Engineer: The target is a bacterial heme-binding protein: MGLSLTDAQNVVAHAHAKAAELGVRVTVAVVDEGSLLIALGRMDGAPPVSPQIAESKAVGAAMWHRDGAALAEVAKDRPGLFSVADRLVRMPIVPGLGSALIKMDGRVLGAVGVSGAKPEQDLECAEAGLASLQGQHS

The starting design is a 66-residue minibinder: QLSWEELKAEFREIVKELKKELEEKGEPMTDEELFQAAFDKLKEKNPGRDYSIIATVSITLAAELI

Backbone model:
Amino acid sequence: MGLSLTDAQNVVAHAHAKAAELGVRVTVAVVDEGSLLIALGRMDGAPPVSPQIAESKAVGAAMWHRDGAALAEVAKDRPGLFSVADRLVRMPIVPGLGSALIKMDGRVLGAVGVSGAKPEQDLECAEAGLASLQGQHS
Amino acid sequence: QLSWEELKAEFREIVKELKKELEEKGEPMTDEELFQAAFDKLKEKNPGRDYSIIATVSITLAAELI
């Protein structure tokens, strides 16, 4: 019922393929429903900070059940609440675009996070990774 | 052990009860203090439950309820 390693690796590979198409270099991280890391892939040349930021985006989405845009709104509108809730997660959360929830039948299975490019490009890569699962679940 | 939906329902009830107590006492509590109290209570009522599940339930509902 949870994400397999194979599923997580497919998400990483498809996100990387989108990054290559866009001409950018990113790190992609996939976490499970408890925010534990399943897979991470740093493209050659992706910024040195991108592994930690990609993982942070995935953890934030998994723990908040919100994508990065929604998290950015919470951080902006309710900074005190965001800060206290952040103490309960296993690493500091970077709000912003570049994450997507992995859901099946309304249930969150985990999340993908991407870092290394512009926020909108990070999101495109995350969405491409998520799309890889639509054709493989049956 | 409680299901995901049952834990969400329990957290909602915990927040509701805490807000009632605050109104009855006339003692203000910041959003941060209310969240912390609600999280602590959910954890206390579900001893031995995986921390990440308790945290996820609480965080997921926080902006709506608090």
């Amino acid at each position: 019922m949870g994400l397999s390693l194979t599923d997580a690796q497919n998400v990483v590979a498809h996100a990387h393929a989108k990054a290559a198409e866009l001409g950018v270099r990113v790190t992609v991280a996939v976490v499970d429903e408890g925010s534990l890391l399943i897979a991470l892939g740093r493209m050659d040349g992706a910024p040195p900070v991108s592994p930690q930021i990609a993982e942070s985006k995935a953890v934030g989405a998994a723990m908040w059940h919100r994508d990065g845009a929604a998290l950015a709104e919470v951080a902006k509108d309710r900074p005190g609440l965001f800060s206290v809730a952040d103490r309960l997660v296993r690493m500091p959360i970077v709000p912003g675009l570049g994450s997507a929830l992995i859901k099946m039948d309304g249930r969150v299975l985990g999340a993908v996070g991407v870092s290394g490019a512009k926020p909108e490009q990070d999101l495109e890569c995350a969405e491409a990774g998520l799309a890889s699962l639509q054709g493989q679940h049956s | 052990q409680l299901s995901w939906e049952e834990l969400k329902a329990e957290f909602r009830e915990i927040v509701k009860e805490l807000k009632k107590e605050l109104e009855e006492k006339g003692e203000p509590m910041t959003d941060e203090e209310l969240f912390q109290a609600a999280f602590d209570k959910l954890k206390e009522k579900n001893p031995g439950r995986d921390y990440s599940i308790i945290a996820t339930v609480s965080i997921t509902l926080a902006a709506e309820l608090i």

How does it sit?

Analyst: Its second helix lies against the target's R78 to L88 stretch, while its third crosses target M63 to R66 and reaches G34. Every structure and effect here comes from a computer model's assessment of the interface, not from measurement.

Engineer: I'm worried Y51->V, A55->H, A63->E and I66->K might wreck binding. Should I be?

Analyst: Binder Y51 and I66 hydrogen-bond to target L88 and R78 respectively, and both alanines only graze the target. Yes, binding is predicted to worsen greatly against the reference, meaning the best design so far. No reliable pose emerges, so the cause is unclear.

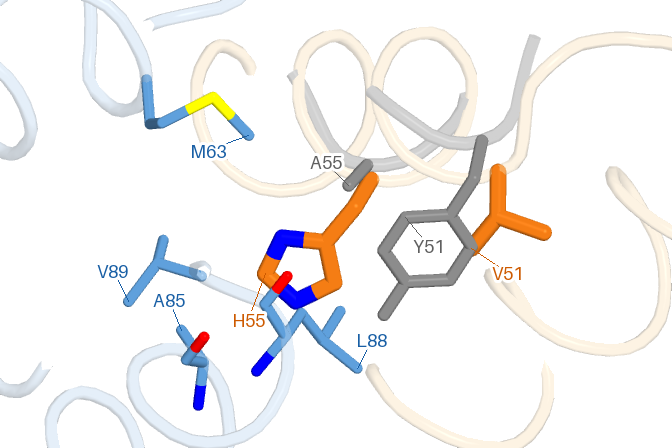
A55->H and Y51->V overlaid on the earlier pose, with old side chains gray, new ones orange, and target M63, A85, L88 and V89 blue. Throughout, dashed lines are the polar contacts of just the one model drawn; the discussion ignores those that don't recur across predictions.

Engineer: Is D31->E, I59->V, A62->E and A63->V an upgrade?

Analyst: Binder D31 forms a salt bridge with target R78, and I59 nestles among target M63, W64, A85 and L88. Binder A62 rests on target L81, which A63 brushes. No, a large predicted downgrade. The binder's placement is uncertain, though a charge beside that leucine could be costly.

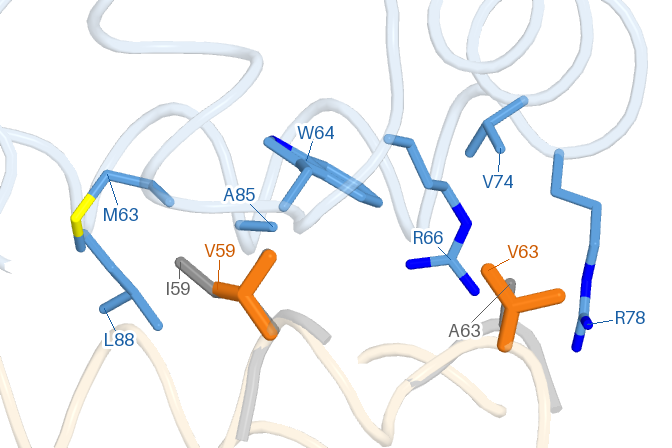
I59->V and A63->V with target M63, W64, R66 and R78.

Engineer: Tell me plainly whether E32->D, F35->M, A55->L and I59->M help or harm.

Analyst: Binder E32 touches target G80 and V84, F35 covers target L81, V84, A85 and L88, and A55 and I59 face target M63. They harm predicted binding badly. There is no dependable pose, but reshaping so much of the nonpolar face may spoil its fit.

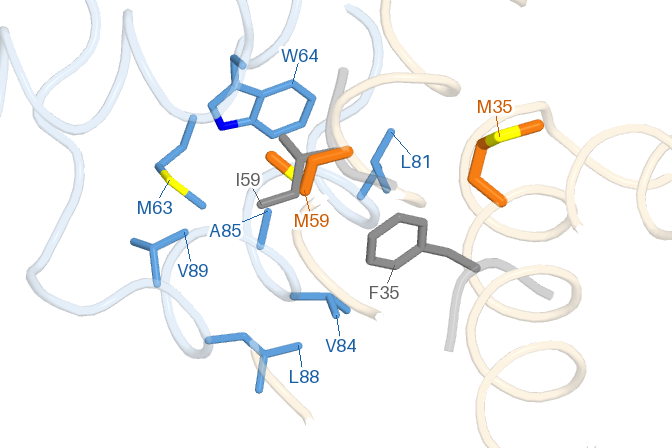
I59->M and F35->M with target M63, W64, L81 and V84.

Engineer: Say we put in F39->Y, A55->M, I59->D and I66->Y. Gain, loss, or no real change?

Analyst: Binder F39 and I59 lean on target L88, A55 skims it, and I66's backbone bonds to target R78. A heavy predicted loss, with no settled pose. Burying aspartate among nonpolar residues is a plausible cause, though it isn't isolated.

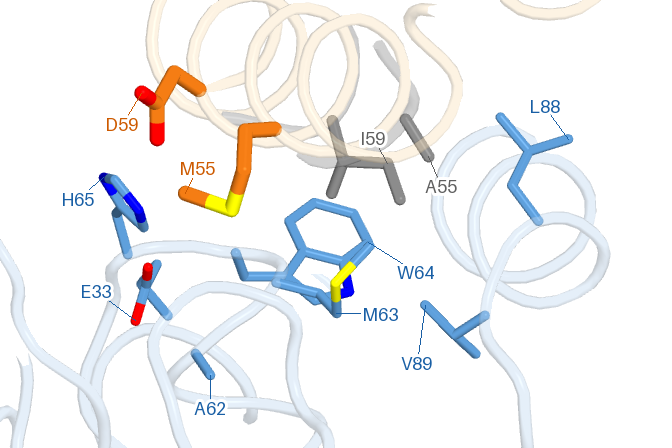
I59->D and A55->M overlaid on the earlier pose, near target M63, W64 and L88.

Engineer: Should I worry about F35->V, Y51->D, A62->G and E64->S?

Analyst: Binder F35 and A62 share target L81, Y51 bonds to target L88's backbone, and E64 has no steady partner. Yes, binding is expected to fall sharply. The pose is unresolved. Valine offers less surface than phenylalanine, and glycine tends to loosen helices, so either might contribute.

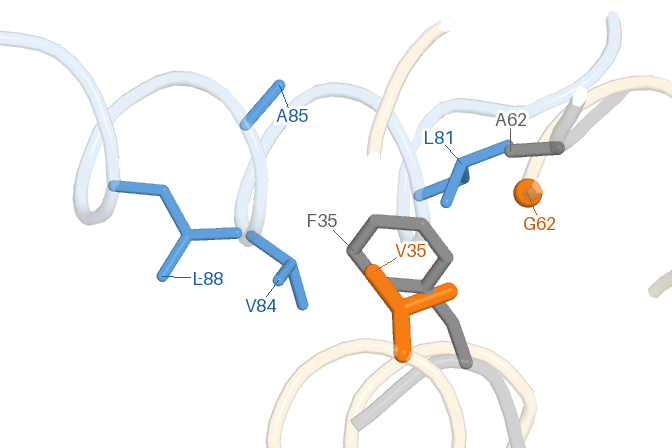
F35->V and A62->G with target L81, V84, A85 and L88.

Engineer: Would Q36->F, F39->W, I59->L and I66->Q be an upgrade?

Analyst: Binder Q36 grazes target V84, F39 and I59 meet target L88, and I66 bonds to target R78. No, a steep computed downgrade. Without a trustworthy pose, contacts can't explain it.

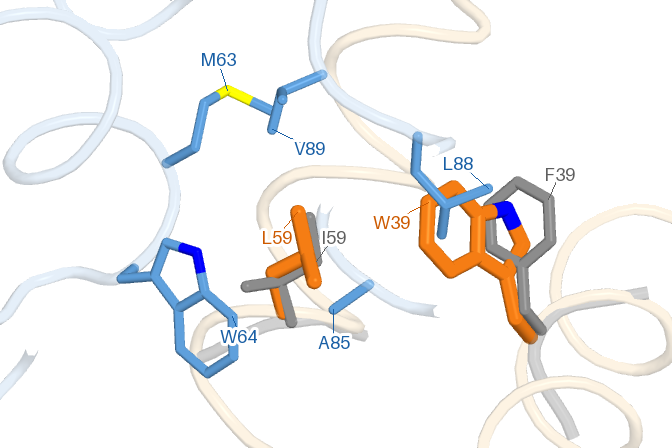
I59->L and F39->W overlaid on the earlier pose, near target M63, W64 and L88.

Engineer: Does I59->M alone help or harm?

Analyst: The isoleucine sits between target M63, W64, A85 and L88. Replacing it harms predicted binding, and the pose becomes uncertain. In this reference, a flexible methionine may hold that spot less well than a stiffer, branched side chain.

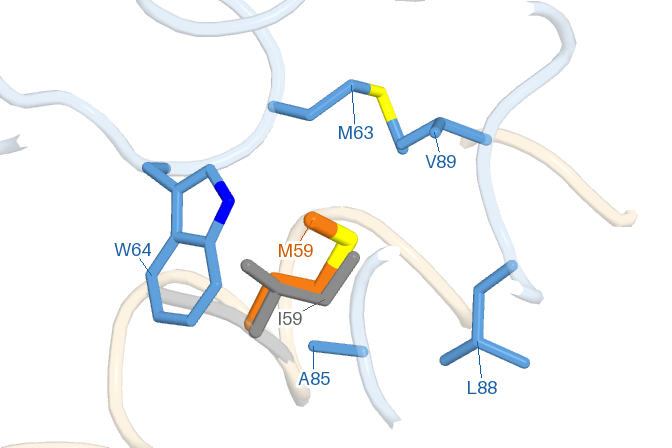
I59->M with target M63, W64, A85, L88 and V89.

Engineer: Suppose we make D31->E, F35->Y, S52->R and A62->Q. Gain, loss, or neither?

Analyst: Binder D31 pairs with target R78, S52 touches target G34, and F35 and A62 contact target L81. A large modelled loss, with no credible placement. All four side chains grow, so crowding is possible.

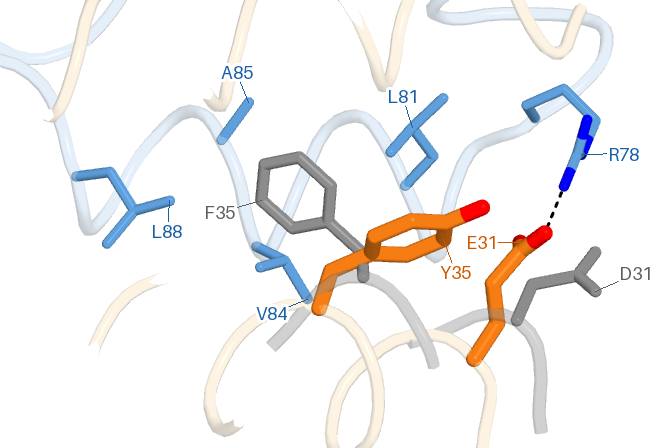
F35->Y and D31->E with target R78, L81, V84 and L88.

Engineer: I'm worried T56->S might wreck binding. Should I be?

Analyst: Binder T56 rests against target M63 and H65. No, it is predicted to enhance binding greatly, and this becomes the reference. Serine still touches target M63 and now hydrogen-bonds to the backbones of target A62 and M63. It gives up target H65, while binder A62 eases off target L81. Shedding threonine's methyl probably lets the hydroxyl approach the backbone.

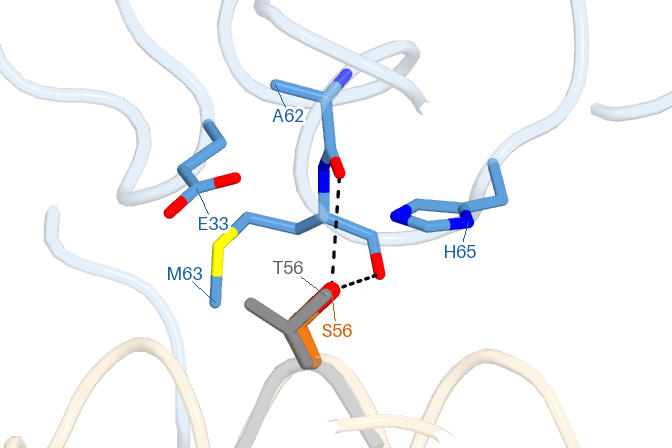
T56->S with target E33, A62, M63 and H65.

Engineer: Is adding A55->R, S56->V, I59->T and A63->I an upgrade?

Analyst: Binder S56 makes those backbone bonds, I59 fills the nonpolar patch, and both alanines make only glancing contact. No, a major predicted downgrade. No clear pose forms, but valine lacks the hydroxyl and threonine adds polarity to the patch, so both are suspects.

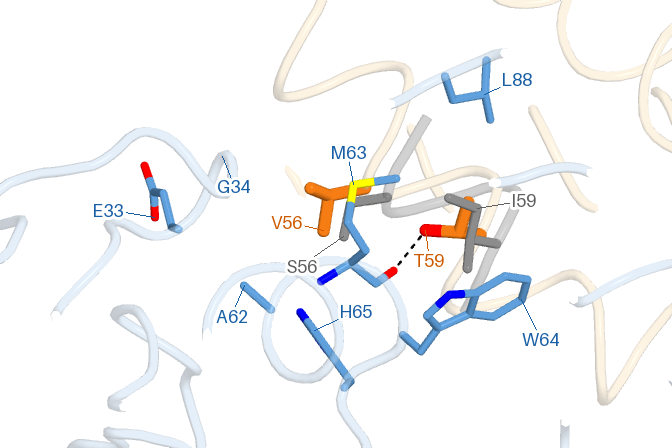
I59->T and S56->V with target A62, M63, W64 and L88.

Engineer: Plainly, does T60->S help or harm?

Analyst: Binder T60 hydrogen-bonds to target M63's backbone, touches target H65, and bonds through its own backbone to target R66. It harms, by the prediction. Serine keeps the latter two and adds target W64, and binder A62 regains target L81, but the M63 bond disappears. Here the methyl may help aim the hydroxyl.

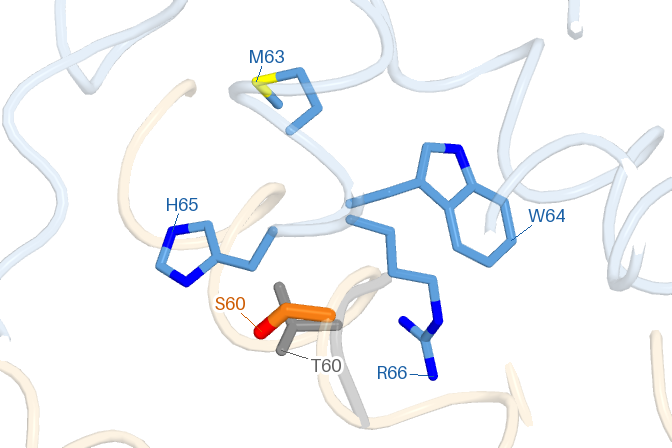
T60->S with target M63, W64, H65 and R66.

Engineer: Say we combine E32->G, Y51->R, A55->L and T60->S. Gain, loss, or no real change?

Analyst: Binder E32 lies on target G80 and V84, Y51 and T60 bond to the target's backbone, and A55 skims target M63 and L88. A predicted loss. Leucine reaches target M63, L88 and V89, and arginine keeps the backbone bond. But glycine scarcely makes contact and serine loses the M63 bond, which may outweigh the added packing.

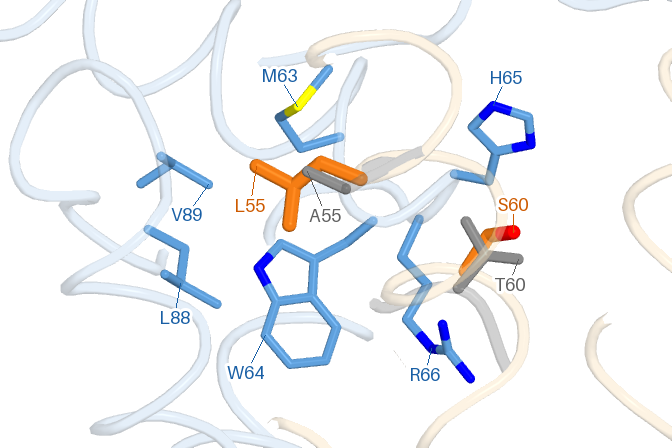
T60->S and A55->L with target M63, H65, L88 and V89.

Engineer: Should A63->P worry me?

Analyst: Binder A63 only brushes target R66, R78 and L81. Yes, binding is predicted to worsen. Proline gains packing against target W64, R66 and V74 and a backbone bond to R78, yet binder Y51 and T60 lose their bonds to target L88 and M63. Proline may distort the helix that carries them.

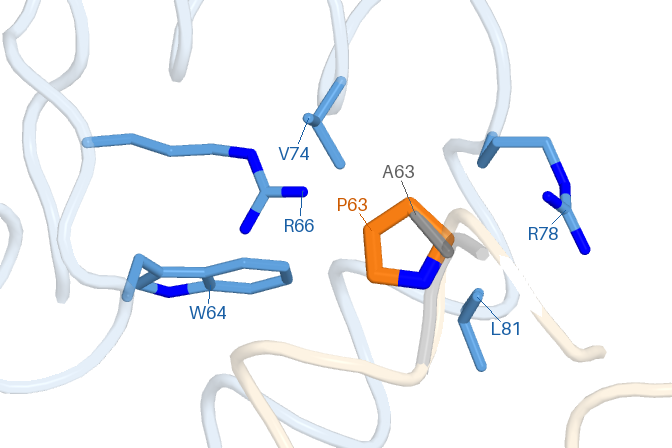
A63->P with target W64, R66, V74 and R78.

Engineer: Is E32->G by itself an upgrade?

Analyst: The glutamate lies along target G80 and V84. No, a modelled downgrade. Glycine hardly reaches V84, although binder A62 and I66 pick up target L81 and A63 bonds to target R78. Lost side-chain packing or a floppier second helix could explain it.

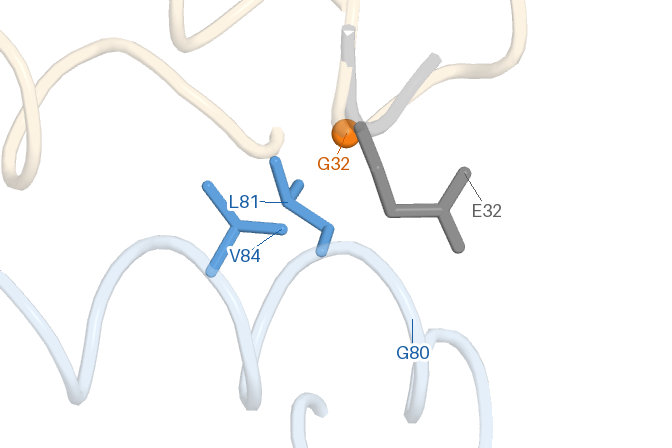
E32->G with target G80, L81 and V84.

Engineer: Tell me whether S52->N, A55->L, I59->M and A62->S help or harm.

Analyst: Binder S52 bonds to target G34's backbone, I59 occupies the patch around target W64, and A55 and A62 lightly touch target L88 and L81 respectively. They help predicted binding, and all four enter the reference. Asparagine keeps the G34 bond, leucine presses on target M63, L88 and V89, and methionine trades target L88 for V89. Serine meets target L81, and binder A63 gains a backbone bond to target R78.

Fuller nonpolar packing is a plausible reason, but no single substitution earns the credit. I59->M fares worse alone in the starting design, as do earlier groups containing A55->L, so the surrounding residues seem to matter.

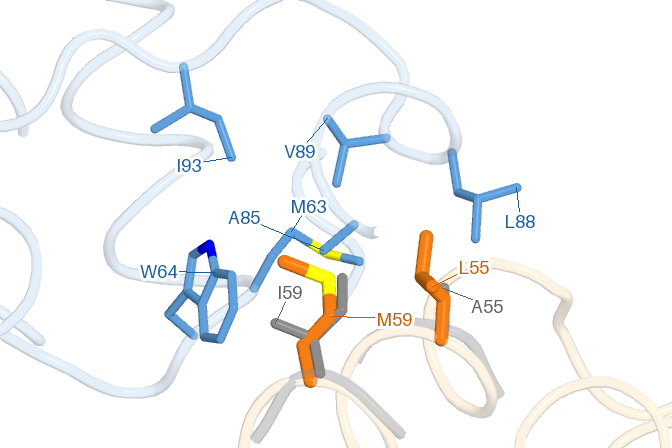
I59->M and A55->L with target M63, W64, A85, L88 and V89.

Engineer: Say we introduce Y51->R. Gain, loss, or no real change?

Analyst: The tyrosine hydrogen-bonds to target L88's backbone. No real change is predicted, so the reference stays. Arginine makes the same bond, suggesting that a long hydrogen-bond donor is enough.

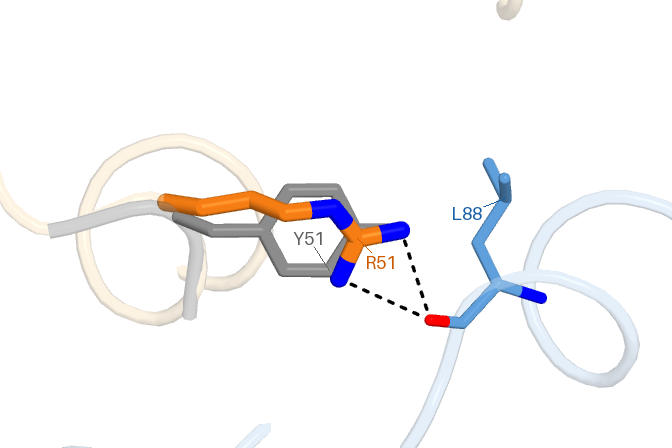
Y51->R with target L88.

Engineer: I'm worried about D31->T, Y51->H, T60->A and A63->I. Should I be?

Analyst: Binder D31 and A63 engage target R78, while Y51 and T60 bond to target L88 and M63. Yes, binding is expected to weaken in this round. Threonine finds target L81, and isoleucine adds target W64, R66 and V74. However, the salt bridge and the hydrogen bonds from binder positions 51 and 60 vanish, and the extra packing apparently can't compensate.

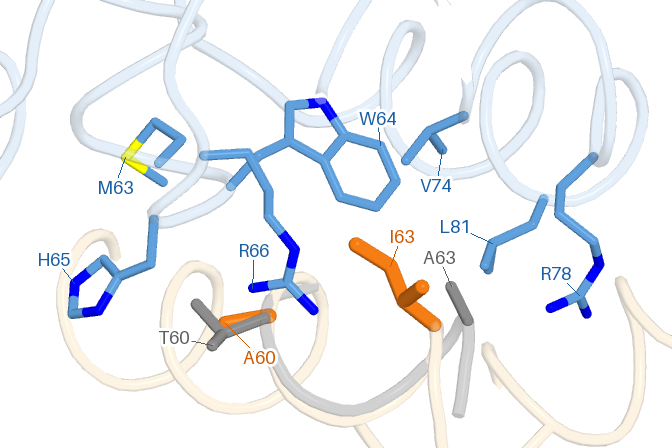
A63->I and T60->A with target W64, H65, R66, V74 and R78.

Engineer: Is N52->H an upgrade?

Analyst: The asparagine touches target G34 and bonds to its backbone. No, more of a predicted sidegrade, and it isn't kept. Histidine retains the contact without the bond, and binder F35 slips off target A85. Neither lost interaction seems decisive.

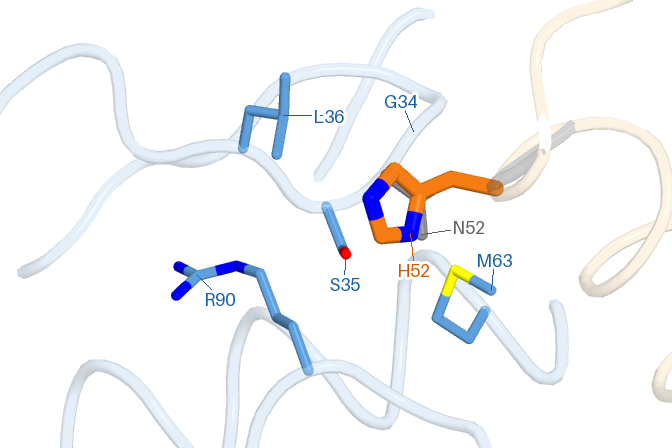
N52->H with target G34, S35 and L36.

Engineer: Which design is best overall?

Analyst: The one carrying T56->S, S52->N, A55->L, I59->M and A62->S. It has a confidently modelled interface and is predicted to bind far better than the start.

Its sequence is: QLSWEELKAEFREIVKELKKELEEKGEPMTDEELFQAAFDKLKEKNPGRDYNIILSVSMTLSAELI

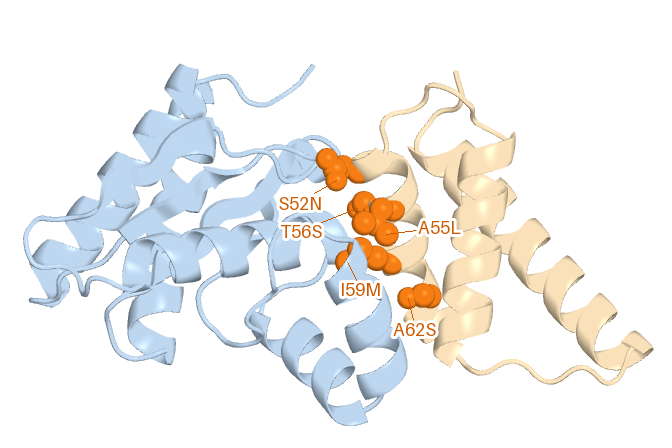
The final complex, with the target pale blue, the binder pale orange and the substituted side chains as orange spheres.

Engineer: So what does this target want from a binder?

Analyst: The predictions favor hydrogen bonds to the target's backbone beside a well-fitted nonpolar patch. The clearest preferences are serine at binder position 56 and threonine at 60, both bonding to target M63. Leucine at 55 and methionine at 59 cover the patch formed by target M63, W64, A85, L88 and V89, though their support comes only from a combined change.

Around that core, the favored binder keeps F35 and F39 on the target's L81 to L88 helix, E32 against target V84, and D31 paired with target R78. Binder position 51 accepts tyrosine or arginine, and 52 accepts asparagine or histidine.

The predictions argue against glycine at binder position 32 and proline at 63, and less certainly against polar residues at 59. They also disfavor extra packing that comes at the expense of the hydrogen bonds to target M63 and L88.